Target sequence, a tail assembly chaperone from an unclassified Caudoviricetes phage: MDSIIEFLDARIAEDETQARAALATVAPDEWENPAELGNFYPKDIAFWNRQTPRRVLAECAAKRVMLSGWQRMVVEHRRAFKVDPPLSPVIGAFAAVYKDHPDYQQEWA

Starting design, a 70-residue minibinder: SIEEARDFLDELLDRFKDRVKNGDDPQDVMKEMAKEFKEALEDNGFDPDAISSLVFLLKFGMFEILFFLR

This is the structural model for those sequences.
């Protein structure tokens, strides 16, 4: 149970670090239009313009809210019933975003 | 007893799923069911800390149901 929490915390922190590093290497306003930083087909421009470091950080903040909810769920379930809850399918789905990471555990699926 | 509270929690989650599938507003149903559960626990003598824990478990379960109904 606690190992998936540690895994997700580490993966979110890595994403946050990468997004913050991207903001530090160029003027933050330049990342508001990422497609202008490279050569892309016109149909791909809208997609790449959505992949901003600010969007990544906002998604990480949402992931951290969900992870905090799960951590509290574990605490309150132990308190009420004296055993761990079964893994939430929601939390398993979040971990699967990172399934290519070498620390990912197949039992989380 | 705690076993009866668990059974009622599971019953409320099943009812929540059915009501949302039938078109009831999820936020209204969540508020109604949380109040119903809390009042039943109070009437059966659970202490406030146990009530707080059990109500949170209900709210988390209802959130999970909404996630998967989408």
């Amino acid at each position: 149970m606690d190992s998936i929490i540690e895994f997700l915390d580490a993966r979110i922190a890595e994403d946050e670090t990468q997004a913050r590093a991207a903001l530090a290497t160029v003027a933050p306003d330049e990342w508001e239009n990422p497609a202008e930083l490279g050569n892309f087909y016109p149909k791909d421009i809208a997609f790449w313009n959505r992949q901003t470091p600010r969007r990544v950080l906002a998604e990480c903040a949402a992931k951290r809210v969900m992870l905090s909810g799960w951590q509290r769920m574990v605490v309150e379930h132990r308190r009420a019933f004296k055993v761990d809850p079964p893994l939430s399918p929601v939390i398993g789905a979040f971990a699967a975003v990172y399934k290519d990471h070498p620390d990912y555990q197949q039992e989380w699926a | 007893s705690i076993e009866e509270a668990r059974d009622f929690l599971d019953e409320l989650l099943d009812r929540f799923k059915d009501r949302v599938k039938n078109g009831d507003d999820p936020q209204d149903v969540m508020k109604e069911m949380a109040k119903e559960f809390k009042e039943a626990l109070e009437d059966n003598g659970f202490d406030p800390d146990a009530i707080s824990s059990l109500v949170f478990l209900l709210k988390f379960g209802m959130f999970e149901i909404l996630f998967f109904l989408r």

The target's site comprises a helical stretch from Met66 to Phe81, a loop carrying Pro85, Pro86 and Ser88, and a helix beginning at Pro89. The binder faces it mainly with helix 3, where replacements lie unless otherwise noted. All structures and outcomes here are computed, not measured.

## Mutant 1

Problem: What does shortening an acidic side chain with E64D do?

Solution: It scores below the starting design. Glu64 hydrogen-bonds to the target's Ser88 and touches Val90, whereas the mutant has no reliable docking to explain its decline.

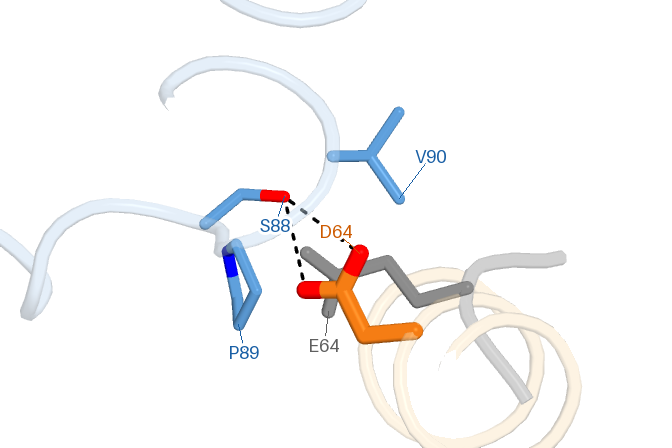
E64D near Ser88 and Val90, with the old side chain gray, the new one orange and target residues blue. Here and below, any dashes link polar atoms that lie close in one sampled model; only those that persist from model to model count as bonds in the text.

## Mutant 2

Problem: How does the aromatic replacement L57F fare?

Solution: Predicted affinity falls. Leu57 nestles among the target's Met73, Glu76, His77 and Phe81; with phenylalanine, this binder cannot be placed confidently.

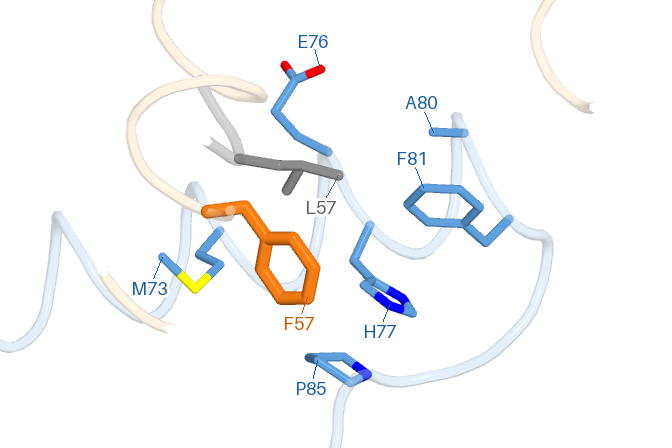
L57F among the target's Met73, Glu76, His77 and Phe81.

## Mutant 3

Problem: What follows from a larger ring, F60W?

Solution: Predicted affinity rises, and the replacement stays. Trp60 keeps phenylalanine's contacts with the target's Gly69, Trp70 and Met73 and also reaches Ile91, probably filling this hydrophobic patch better.

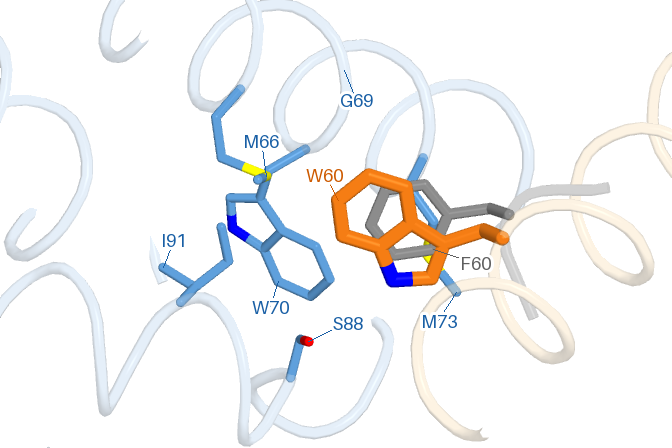
F60W beside the target's Gly69, Trp70, Met73 and Ile91.

## Mutant 4

Problem: What happens with W60F/F68T?

Solution: It scores far below the best design so far, with no dependable pose. Both the tryptophan's packing and Phe68's ring against the target's Pro89 and Val90 are removed. Only Thr68 distinguishes it from the confidently docked start, implicating that replacement.

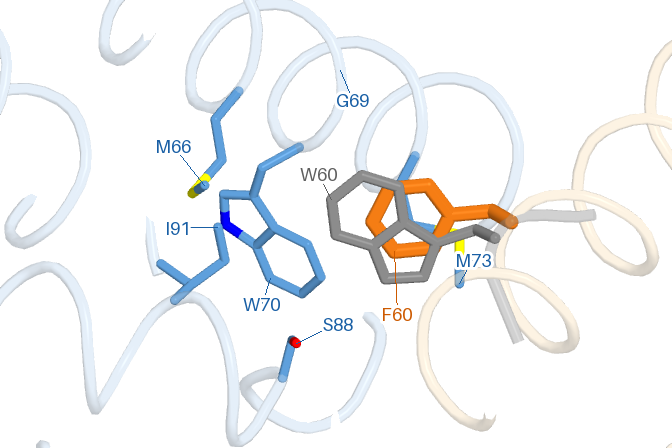
W60F near the target's Trp70, Met73 and Ile91.

## Mutant 5

Problem: What does adding a side chain with G61Y do?

Solution: The mutant scores above the best design so far and succeeds it. Gly61 has no steady contact, while Tyr61 rests on the target's Met73. The added burial apparently outweighs Glu64's lost contact with the target's Val90.

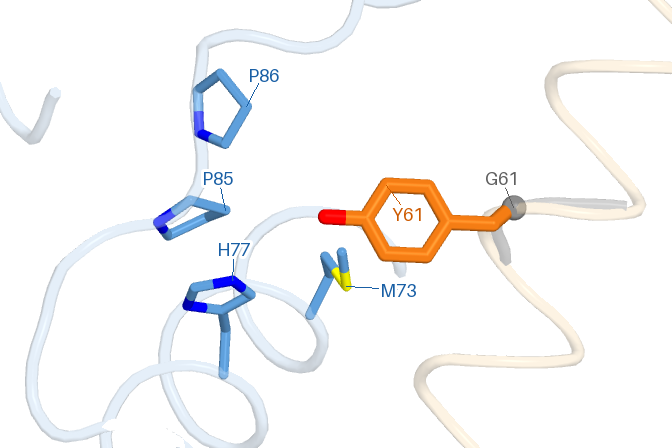
G61Y near the target's Met73 and His77.

## Mutant 6

Problem: How does S53H compare?

Solution: Predicted affinity falls sharply. Like serine, His53 hydrogen-bonds to the target's Glu76, and it also touches Arg79, so the contacts do not explain the drop.

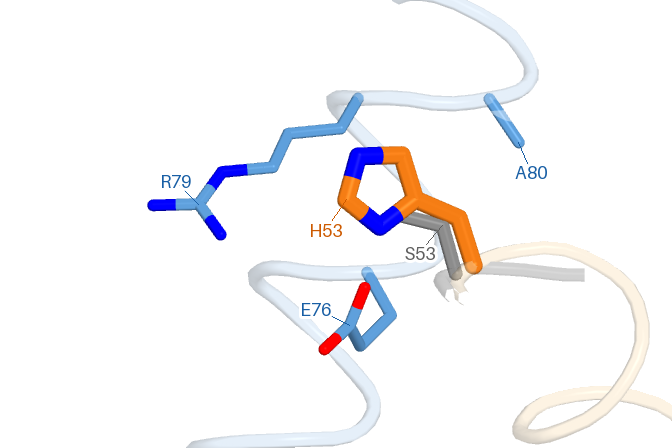
S53H beside the target's Glu76 and Arg79.

## Mutant 7

Problem: What comes of a smaller ring, Y61H?

Solution: It scores below the best design so far. His61 still touches the target's Met73, and Glu64 regains Val90, but the binder's Leu54 leaves Ala80 and Phe81. The helix may sit less snugly.

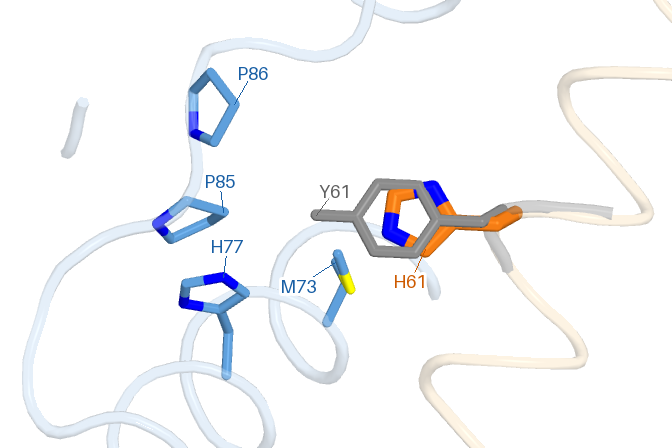
Y61H near the target's Met73 and His77.

## Mutant 8

Problem: What is the effect of L57N/E64V?

Solution: Predicted affinity drops steeply, and docking becomes uncertain. Asn57 brings a polar group to leucine's largely hydrophobic seat, and Val64's side chain cannot hydrogen-bond to the target's Ser88. Either could be responsible.

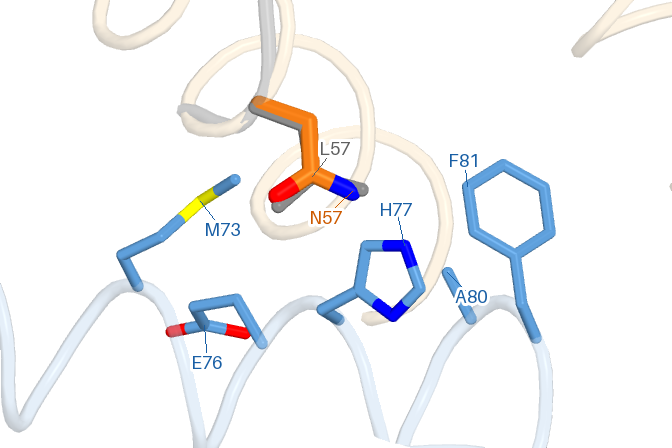
L57N, overlaid on the earlier pose, near the target's Met73, His77 and Phe81.

## Mutant 9

Problem: How does F63P/F67L fare?

Solution: It scores far below the best design so far, without a trustworthy pose. Both original rings touch the target's Val90, and Phe63 also meets Met66. Proline may distort the helix, though its effect is not isolated.

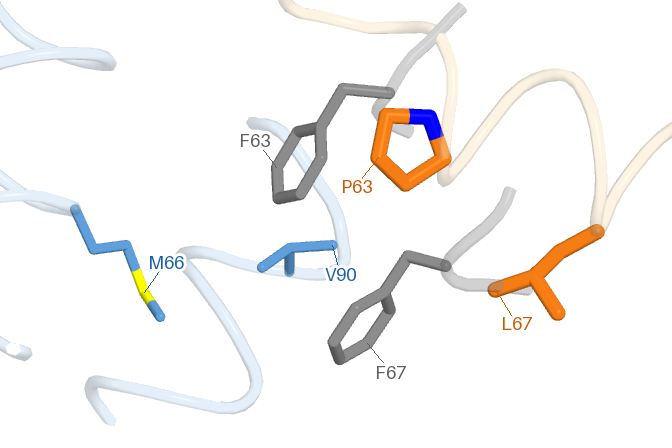
F63P/F67L near the target's Met66 and Val90.

## Mutant 10

Problem: What does E64R/F67L do?

Solution: Predicted affinity falls a long way, and no convincing complex emerges. The charge facing the target's Ser88 is reversed and the ring on Val90 removed. Leu67 is shared with the previous mutant, but never tested alone.

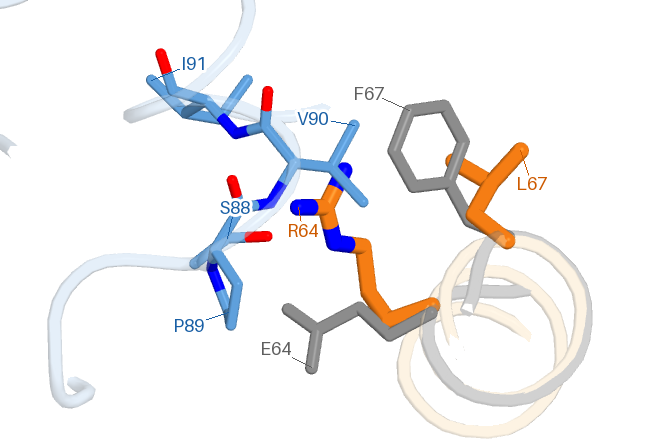
E64R/F67L, overlaid on the earlier pose, near the target's Ser88 and Val90.

## Mutant 11

Problem: What results from S53K/E64N?

Solution: The pair scores far below the best design so far. It alters the hydrogen-bond partners of the target's Glu76 and Ser88, and the unresolved pose leaves the cause open.

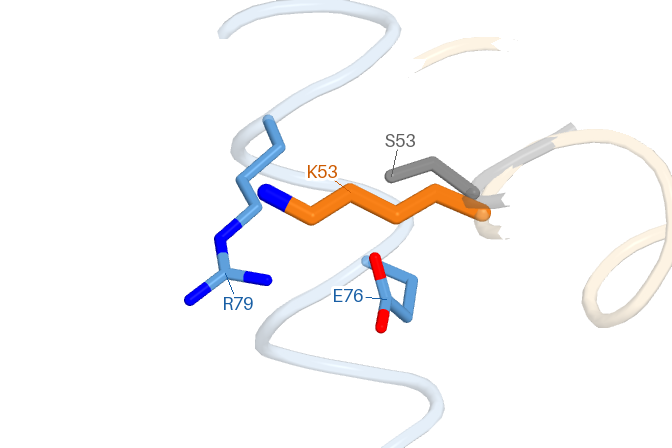
S53K, overlaid on the earlier pose, near the target's Glu76 and Arg79.

## Mutant 12

Problem: What happens on exchanging aromatics with W60Y/F68W?

Solution: Predicted affinity falls. Tyr60 keeps the target's Trp70 and Met73 but misses Gly69 and Ile91, while Trp68 merely matches phenylalanine's contacts. The binder's Phe63 also leaves Met66 and Val90, suggesting looser packing overall.

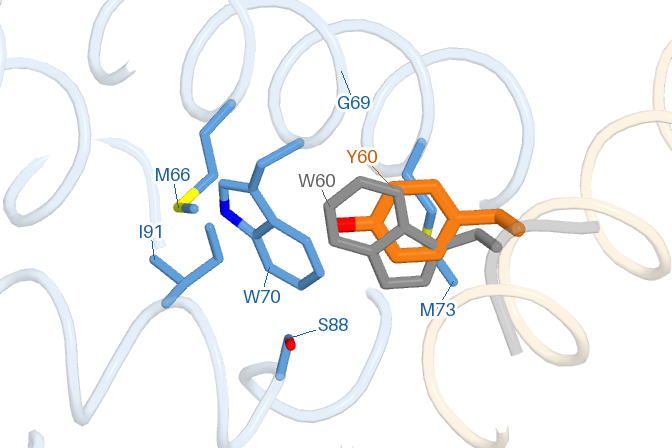
W60Y near the target's Gly69, Trp70, Met73 and Ile91.

## Mutant 13

Problem: How does the acidic pair A50E/F68E compare?

Solution: It scores above the best design so far, and both replacements carry forward. Position 50 makes no steady contact either way; Glu68 keeps the target's Pro89 but loses Val90. Elsewhere, Tyr61 gains a hydrogen bond to the target's His77, Glu64 meets Pro89, and Leu54 leaves Ala80. The benefit may be indirect, and neither replacement can claim it alone.

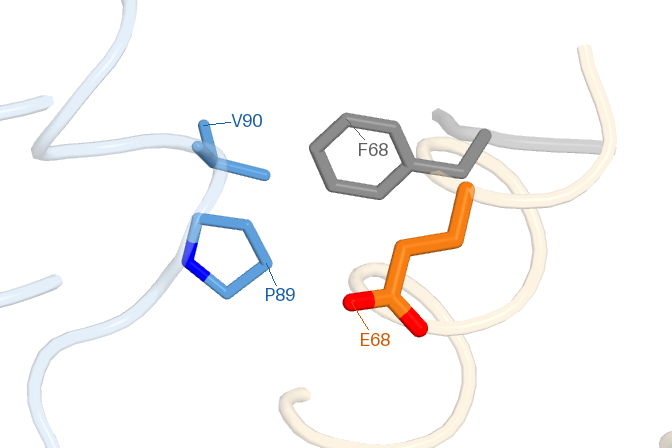
F68E beside the target's Pro89 and Val90.

## Mutant 14

Problem: What does a positive charge, S53R, bring?

Solution: Predicted affinity is about unchanged, so serine stays. Arg53 forms a salt bridge with the target's Glu76 and touches Ala80, but approaches the like-charged Arg79, while Trp60 loses Ile91. These effects plausibly cancel.

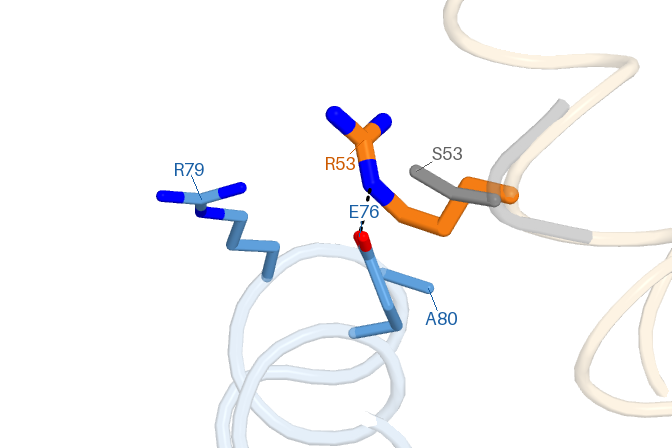
S53R beside the target's Glu76, Arg79 and Ala80.

## Mutant 15

Problem: What is the outcome of F63M/E64D?

Solution: Predicted affinity rises, making this the best design so far. Met63 keeps the target's Val90 but loses Met66, and Asp64 preserves the Ser88 hydrogen bond. Trp60 now bonds to the target's Ser88 too, and Tyr61 reaches Pro86, suggesting a closer fit to the loop. E64D alone lowered the starting design's standing, so context evidently matters.

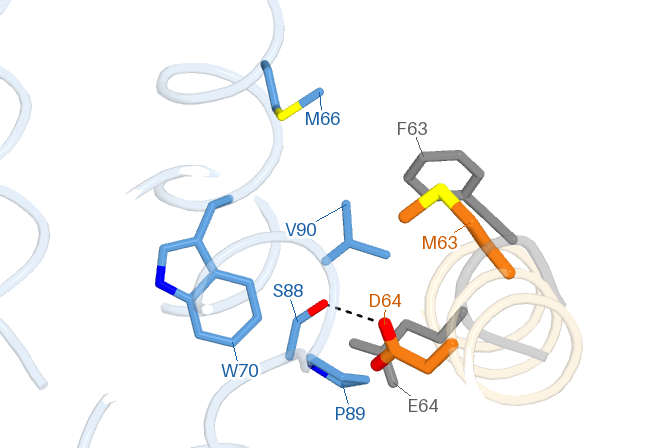
F63M/E64D near the target's Met66, Ser88, Pro89 and Val90.

## Mutant 16

Problem: What does I2M/R6K do in helix 1?

Solution: It scores level with the best design so far and is not kept. Met2 covers the target's Ala80 and Phe81 as isoleucine does, and Lys6 takes over arginine's contact with Phe81.

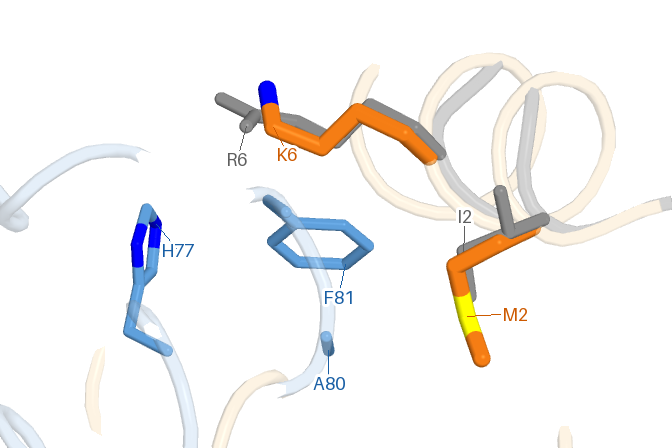
I2M/R6K near the target's Ala80 and Phe81.

## Mutant 17

Problem: And R6K alone?

Solution: Predicted affinity holds steady, and arginine remains. Both side chains lean on the target's Phe81, probably through their similar hydrocarbon stems.

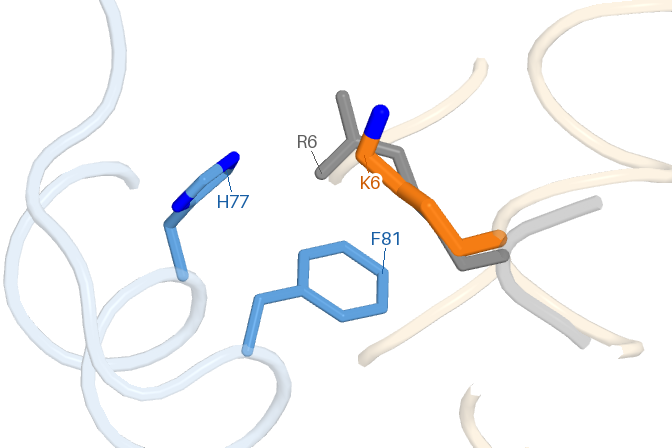
R6K near the target's His77 and Phe81.

## Mutant 18

Problem: How does I2F/L54Y, spanning helices 1 and 3, fare?

Solution: It scores below the best design so far. Tyr54 adds the target's Ala80 to its Phe81 contact, and the binder's Leu9 reaches Phe81, but Phe2 only grazes the surface isoleucine covers. Two new rings may crowd this corner.

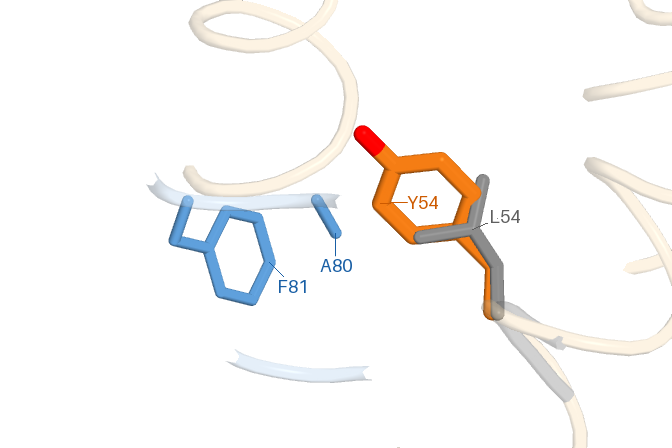
L54Y beside the target's Ala80 and Phe81.

## Mutant 19

Problem: What follows from L57F/E68N?

Solution: Predicted affinity hardly moves, and neither replacement is adopted. Phe57 keeps leucine's partners and adds the target's Ala80, while Asn68 only brushes Pro89. The binder's Ser52 gains a hydrogen bond to Arg72, and its Phe56 meets Gly69. Unlike in mutant 2, phenylalanine is accommodated here.

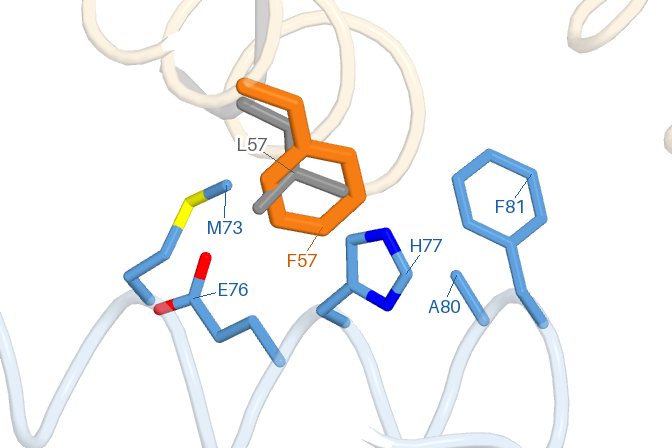
L57F among the target's Met73, His77, Ala80 and Phe81.

## The resulting design

The overall best is mutant 15, carrying A50E/F60W/G61Y/F63M/E64D/F68E. It scores far above the start, with a confidently predicted interface.

Final sequence: SIEEARDFLDELLDRFKDRVKNGDDPQDVMKEMAKEFKEALEDNGFDPDEISSLVFLLKWYMMDILFELR

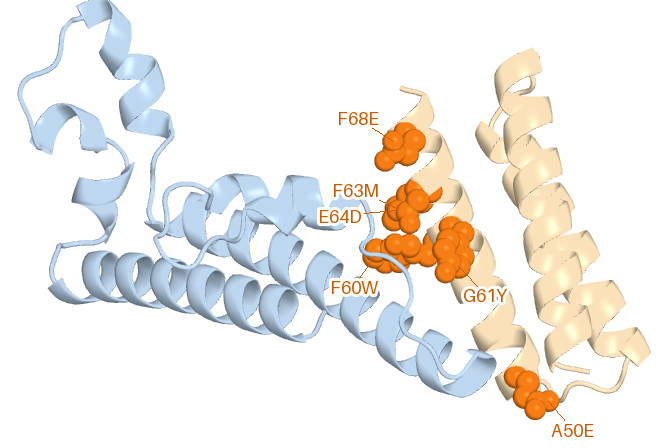
The final complex, with the target pale blue, the binder pale orange and side chains differing from the start as orange spheres.

## What the target wants

The predictions favor a hydrophobic helix face around the target's Met73. Binder positions 56, 57, 60 and 61 carry this core: phenylalanine at 56, leucine at 57, tryptophan at 60 reaching Ile91, and tyrosine at 61 hydrogen-bonding to His77. At one end, Ile2, Leu54 and a long basic residue at 6 cover the target's Phe81. At the other, Met63 and Phe67 cover its Val90.

Favored polar anchors are Ser53 for the target's Glu76 and an acid at 64 for its Ser88, with aspartate preferred in the company of Met63. Position 68 need not be aromatic, since glutamate serves alongside Glu50.

The predictions argue against histidine at 53 or 61, smaller rings at 60, and threonine at 68. Tested only in pairs, polar 57, proline at 63, non-acidic 64, leucine at 67 and rings at both 2 and 54 also look best avoided.